Editing a minibinder against a Clostridium tetratricopeptide repeat protein

Target sequence: MKNIDKALNINPNYGYGRFNKALAYELYGHYDEALSWYDKALEVEKYVWSYYGKASIYGRRGDVANTVKYLKIAIDMQESVKEEAKKEKDFDNVRNSKEFMELVK

Starting binder, 70 residues: SLLDDDNLSDEEKRELFRHMRAQARAAVKEVRREIEGGDDPDEEELERNVEAIVERVAKGVLNYIKRMLQ

Folding the sequences together gives this model.
């Protein structure tokens, strides 16, 4: 981790490195760490898939309000996010909420 | 930045994201297989495992972008 963090801080693409780290934590099942690293990535780059990643973690938790908050930001940046969200199993716990259905329709 | 490369269309950026997730899922599977038993790591082991995943994803992403831009 320290060597990767140093390389990412020197590399002009360090927004990618922070996002990649968030994604790694998320898929390893460490969601609080993933949320923290998505926020760190968003500090340096407003990246659509960092917002989407946060939405998917809150979706897993059944947290409709935060899911919709972050998913709307991602969709407003790039409409094709709707198609990804329709397929994403991480939203299964919020998929039947009115707010989610209105957002991805 | 690589994530916001104007040379990539919105669809190419979406496919890159899907590729990154696929690479990360594969890397997680490999890391868990190597530690046998699948127990949750302590903090130092977690950081090492995440580093391994990040490195594999970064390599895979670079190869993928080379193919997209051919």
């Amino acid at each position: 981790m320290k060597n990767i963090d140093k390389a990412l801080n020197i590399n002009p693409n360090y927004g990618y490195g922070r996002f990649n780290k968030a994604l790694a934590y998320e898929l390893y099942g460490h969601y609080d760490e993933a949320l923290s690293w998505y926020d760190k990535a968003l500090e340096v780059e407003k990246y659509v898939w960092s917002y989407y990643g946060k939405a998917s973690i809150y979706g897993r938790r059944g947290d409709v309000a935060n899911t919709v908050k972050y998913l709307k930001i991602a969709i407003d940046m790039q409409e094709s996010v709707k198609e990804e969200a329709k397929k994403e199993k991480d939203f299964d716990n919020v998929r039947n909420s009115k707010e989610f259905m209105e957002l991805v329709k | 930045s690589l994530l916001d490369d104007d040379n990539l269309s919105d669809e190419e950026k979406r496919e890159l994201f899907r590729h990154m997730r696929a690479q990360a899922r594969a890397a997680v599977k490999e890391v868990r297989r190597e530690i046998e038993g699948g127990d949750d790591p302590d903090e130092e082991e977690l950081e090492r495992n995440v580093e391994a995943i990040v490195e594999r994803v970064a390599k895979g992403v670079l190869n993928y972008i080379k193919r997209m831009l051919q």

The site is mostly helical. It includes an aromatic patch around target Y16, F19, Y47, W49 and Y52, a stretch from N20 to Y28, and a polar edge with Q78, E84 and E88. The binder meets it with two helices and an N-terminal loop. All structures and outcomes here are computed, so rankings reflect predicted binding and nothing is measured. Each round edits the binder and compares the result with the reference, the top design up to that point.

Round 1. V57A, in helix 2, ranks worse than the starting design. Valine rests against target N20, while alanine only grazes N20 and Y16. Farther away, binder D10 loses its hold on target Q78, and binder R14 loses its salt bridge to target E84. The cost may come from these distant changes as much as from the smaller side chain.

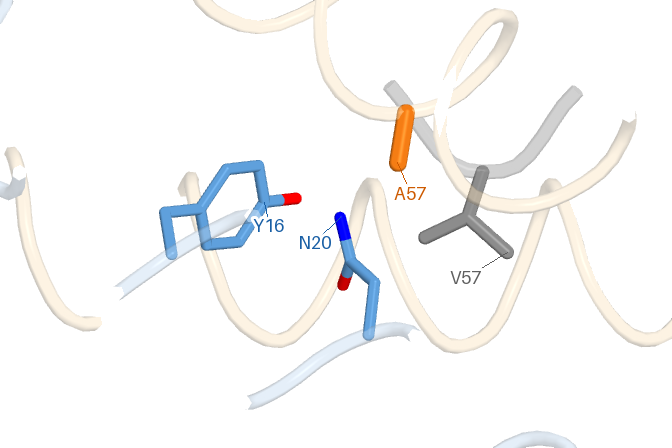
V57A beside target Y16 and N20, with the old side chain in gray, the new one in orange and target residues in blue. Only one of the repeated predictions is pictured each time, with dashes for its possible hydrogen bonds; a bond that most other predictions lack is treated as absent in the text.

Round 2. R21E, in helix 1, leaves the ranking about where it is. Arginine lies against target L23 and forms a salt bridge with E88. Glutamate gives up both and puts a negative charge near E88, and binder A24 loses contact with target L27. The contacts do not explain why this charge reversal is tolerated.

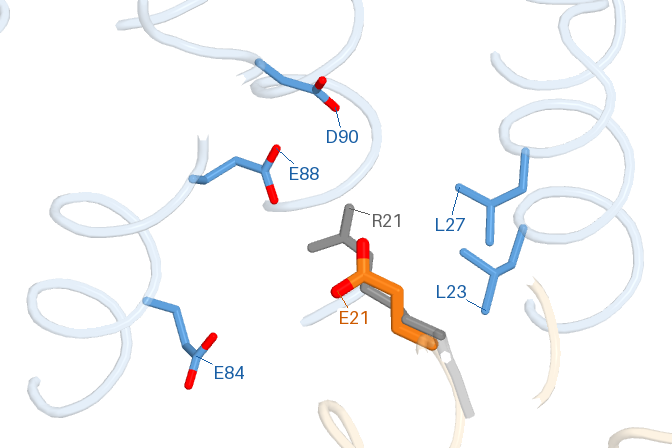
R21E with target L23, L27, E84, E88 and D90.

Round 3. With V28N, in helix 1, the design ranks far worse. Valine sits against target L27 and Y28, and the variant has no reliable predicted binding mode. A polar amide plausibly suits this hydrophobic spot poorly, and asparagine is also a weak helix former.

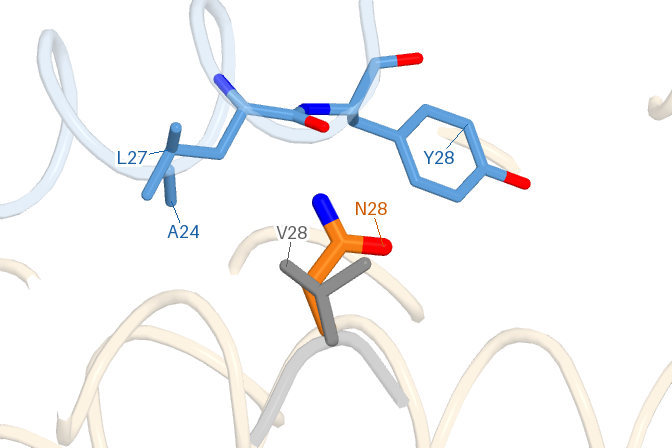
V28N near target A24, L27 and Y28.

Round 4. R18K, in helix 1, makes no real difference to the ranking. Lysine still lies against target E84 and near the like-charged K87, but lacks arginine's salt bridge to E84. That bridge appears dispensable, perhaps because binder R14 also pairs with E84.

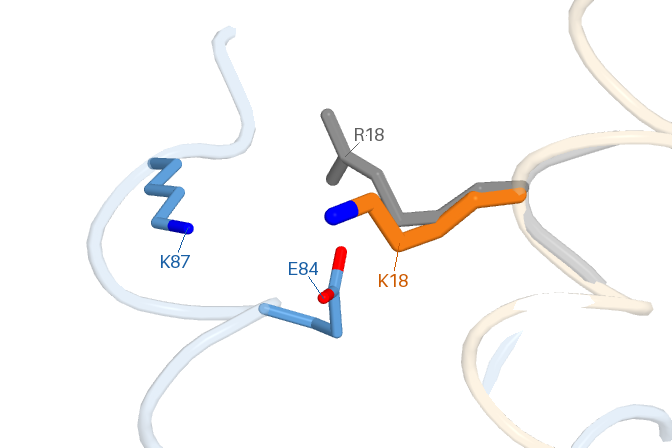
R18K beside target E84 and K87.

Round 5. S1L ranks level with the reference. The N-terminal serine hydrogen-bonds to target E45, whereas leucine finds no lasting partner. A hydrogen bond at an exposed chain end competes with water and is probably worth little.

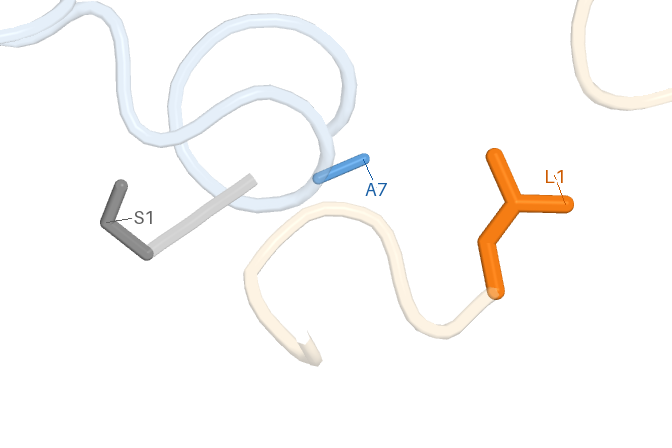
S1L near target A7, with the old binder laid onto the new pose.

Round 6. V28A ranks about the same. Alanine keeps the contact with target Y28 and loses L27, while binder R21 leaves target L23 and gains a salt bridge to E26. Set beside round 3, this suggests that position 28 depends more on being nonpolar or helix-compatible than on valine's bulk.

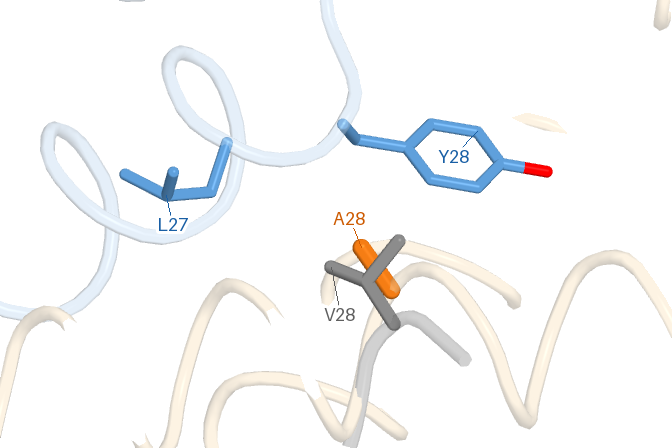
V28A with target L27 and Y28.

Round 7. N49S, in helix 2, brings no clear change in rank. Serine still touches target Y28 but lacks the hydrogen bond that asparagine makes to it. That bond seems to add little on its own.

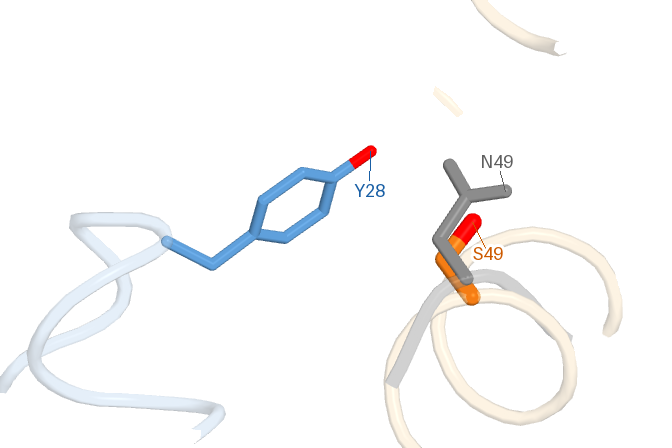
N49S beside target Y28.

Round 8. D10F, in helix 1, ranks far worse. Aspartate lies against target Q78, with a backbone hydrogen bond between the two residues. With phenylalanine, the model cannot place the binder with confidence. A large aromatic ring may crowd this polar edge, though there is no dependable structure to confirm it.

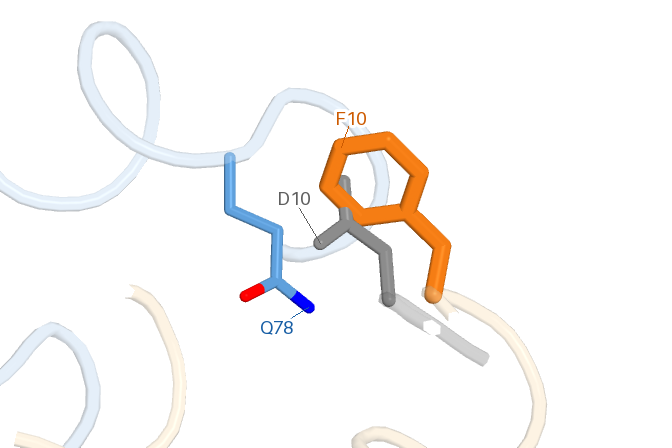
D10F near target Q78, with the variant laid onto the earlier design's pose.

Round 9. E47Y, in helix 2, gives a far worse ranking. The glutamate only brushes target Y25, yet replacing it leaves the binding mode uncertain. So light a contact does not explain the size of the drop. Tyrosine may be too bulky here, or the negative charge may matter.

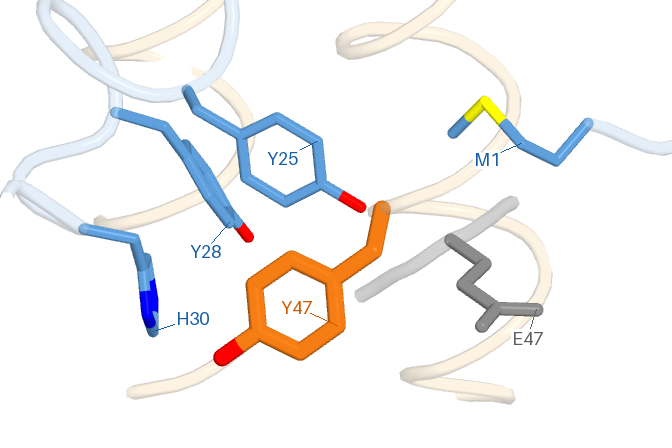
E47Y near target M1, Y25, Y28 and H30, with the variant laid onto the earlier design's pose.

Round 10. D10A and A24V in helix 1, combined with V61A in helix 2, rank worse. The pose shifts. Binder A10 lets go of target Q78, and binder A61 loses valine's faint touch on target Y16. Binder V24 meets target N20, L23 and A24, where alanine meets L23 and L27. Binder F17 gains target Y16 and Y47, and binder V28 gains target A24, but binder R14 loses target W49, S80 and E84. No single edit can be blamed, although the losses at binder D10 and R14 echo round 1.

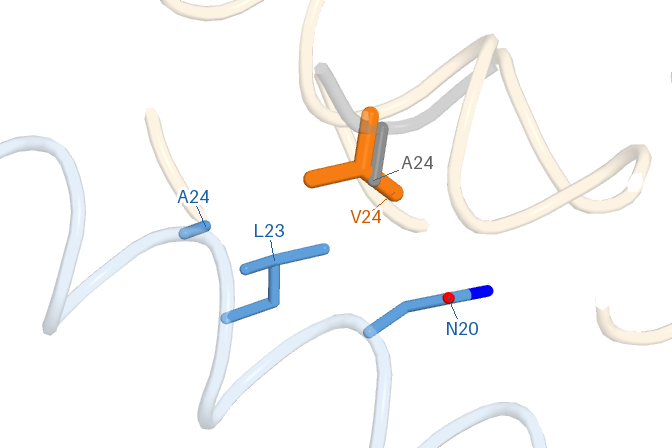
A24V with target N20, L23 and A24, with the old binder laid onto the new pose.

Round 11. V50I, in helix 2, ranks better and becomes the reference. Valine touches target K21 and Y25. Isoleucine keeps both and extends to target A24 and Y28. Its extra carbon probably fills this largely nonpolar hollow more completely, while retaining valine's branched shape.

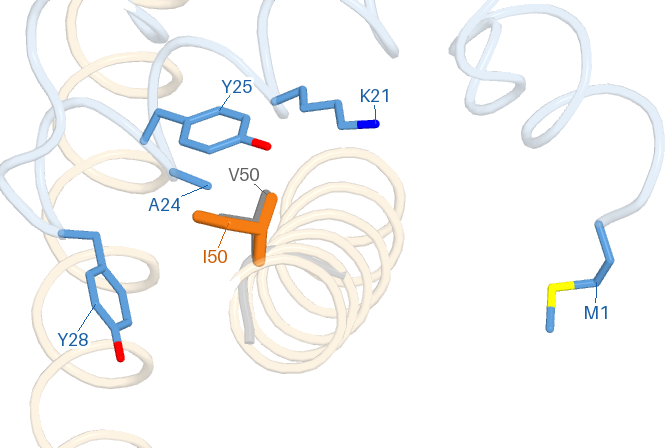
V50I among target M1, K21, A24, Y25 and Y28.

Round 12. I50T ranks worse than the new reference. Threonine retains only target Y25. Binder N49 loses its hydrogen bond to target Y28, and the backbone hydrogen bond between binder V54 and target N20 goes too, although binder L3 gains contact with target E45. The order of isoleucine over both valine and threonine suggests that this hollow rewards hydrophobic volume.

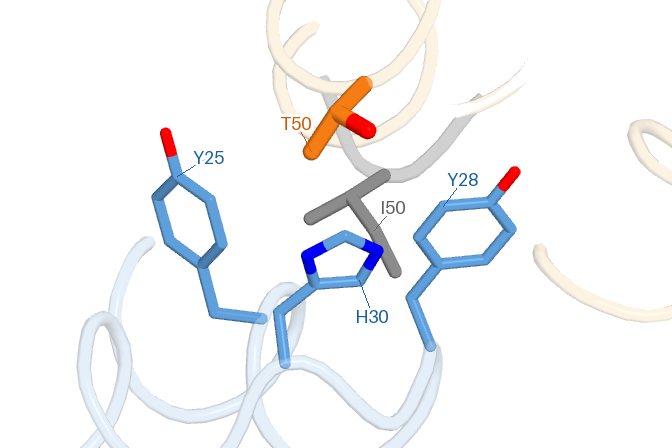
I50T with target Y25, Y28 and H30, with the old binder laid onto the new pose.

Round 13. The design ranks better with I35V, in the loop between the helices, and the edit is carried forward. Isoleucine just reaches target Y28, and valine makes no persistent contact. Elsewhere, binder E51 gains a salt bridge to target K21. The local contacts do not account for the gain, which may be an indirect effect on how helix 2 sits.

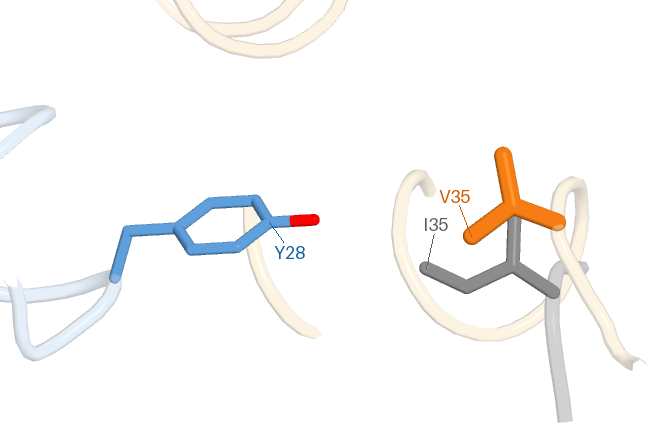
I35V near target Y28.

Round 14. V54K, in helix 2, ranks worse. Lysine keeps valine's contacts with target N20 and K21, including the backbone hydrogen bond to N20. However, binder I50 loses target Y28, and binder R21 trades a salt bridge with target E84 for one with D90. A positive charge beside target K21 is a plausible cause, since repulsion could nudge the helix out of place.

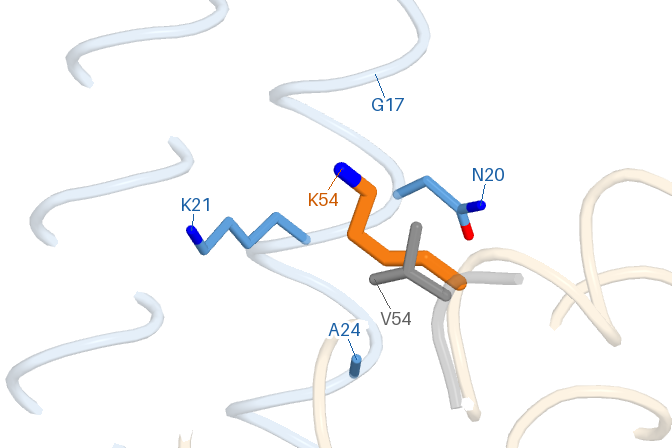
V54K with target G17, N20, K21 and A24.

Round 15. D4N, in the N-terminal loop, ranks much like the reference and is set aside. Aspartate sits near the like-charged target E45. Neutral asparagine nestles against E45 and hydrogen-bonds to it and to the backbone of target K46. Binder L2, A24 and L62 also gain contacts with target L8, L27 and I4, respectively. The chemistry looks more complementary, yet the ranking does not follow.

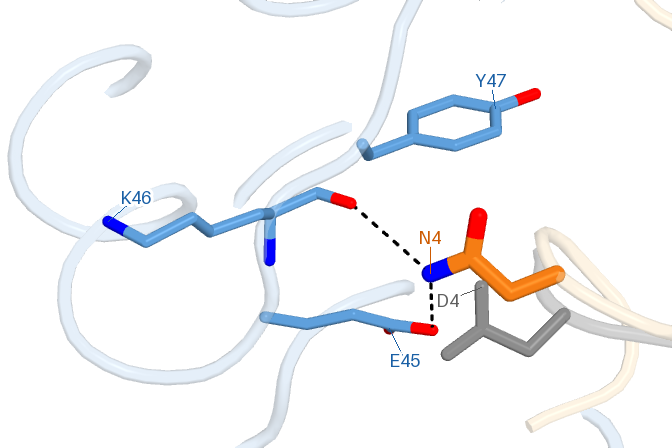
D4N beside target E45, K46 and Y47.

Round 16. D5N, in the same loop, leaves the rank essentially unchanged. Neither side chain holds a contact with the target, which may be why the charge matters little. New contacts from binder L2 to target L8 and from binder E55 to target M1 bring no evident benefit.

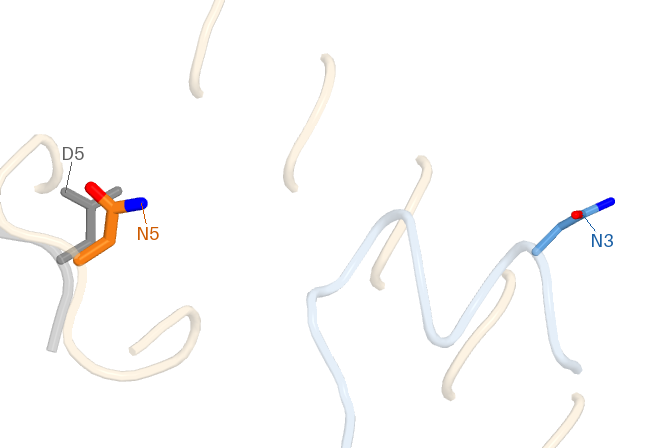
D5N near target N3.

Round 17. R32K, in helix 1, ranks better and joins the reference. Lysine stays against target Y28 but drops arginine's hydrogen bond to that residue's backbone. Binder G38 now forms a backbone hydrogen bond with Y28, and binder L2 and L62 reach target L8 and I4. The salt bridge from binder E51 to target K21 disappears. The slimmer tip of lysine may let the loop between the helices settle closer to Y28.

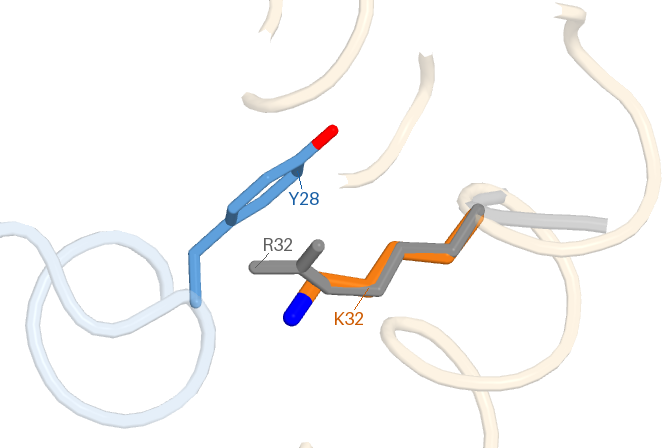
R32K beside target Y28.

Round 18. D4N, V54M and V57T together rank better, and all three are kept. Binder N4 repeats its hydrogen bonds to target E45 and the K46 backbone. Binder M54 preserves the contacts with target N20 and K21 and also reaches I10, while binder T57 only skims target Y16 and N20. Binder L3 and M20 gain target E45 and Y47, respectively, and binder R14 and V28 lose target S80 and Y28.

Methionine offers length without lysine's charge, a plausible advantage, but the credit cannot be divided. D4N alone is neutral on an earlier reference, and the other two edits are not tested singly. Close contact between position 57 and target N20, lost here as in round 1, appears not to be essential.

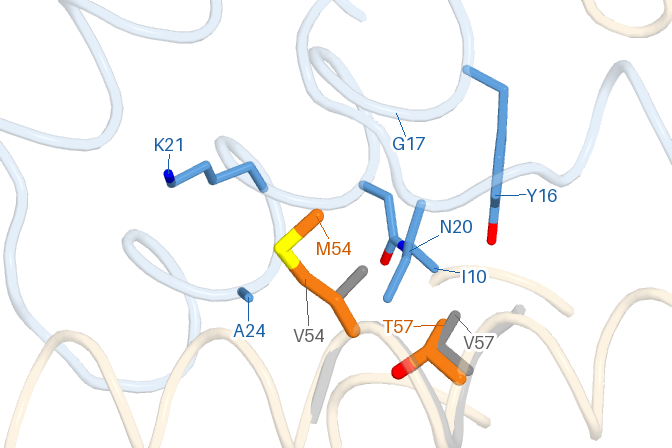
V54M and V57T with target I10, Y16, G17, N20, K21 and A24.

Round 19. A58L, in helix 2, ranks about the same and is not kept. Alanine lightly touches target L8, I10, Y16 and N20, whereas leucine presses against Y16. Binder F17 gains target E84, and binder M20 loses target Y47. These gains and losses may simply cancel.

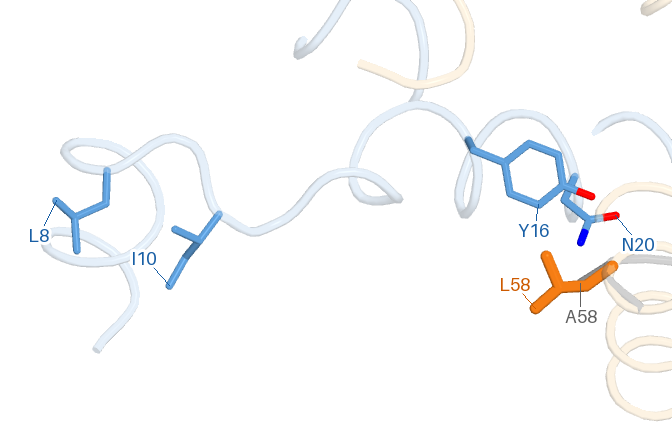
A58L among target L8, I10, Y16 and N20.

The best design overall comes from round 18. It carries D4N, R32K, I35V, V50I, V54M and V57T, ranks far better than the start, and has a confidently predicted interface.

Final binder: SLLNDDNLSDEEKRELFRHMRAQARAAVKEVKREVEGGDDPDEEELERNIEAIMERTAKGVLNYIKRMLQ

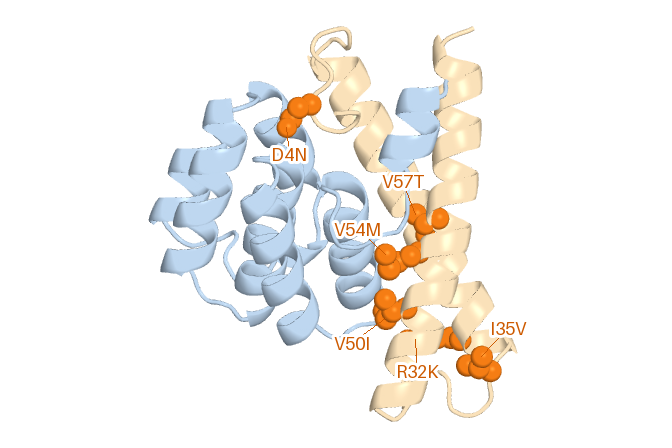
The final complex, with the target in pale blue, the binder in pale orange and side chains that differ from the start as orange spheres.

For this target, the predictions favor a hydrophobic face laid along target N20 to Y28. The clearest preference is isoleucine at binder position 50, between target K21, A24, Y25 and Y28, with binder L46 and I53 alongside. Binder position 28 takes a small nonpolar residue. Position 54 suits an uncharged hydrophobic one, with methionine supported only in combination. Near target Y28, lysine is favored over arginine at binder position 32, and valine over isoleucine at 35, perhaps through indirect effects.

On the other side of the site, binder F17 and M20 cover the aromatic patch, and binder R14 bridges to target E84. These residues are never edited, so their importance is inferred from the structures. Binder D10 is worth keeping beside target Q78, since both variants that replace it rank worse. The polar contacts of binder S1, R18, R21 and N49 can each be given up with little predicted cost.

The predictions disfavor asparagine at binder position 28, threonine at 50, lysine at 54, alanine at 57 and the aromatic replacements tried at 10 and 47. Added contacts alone do not reliably improve the ranking, so each edit needs to be judged across the whole interface.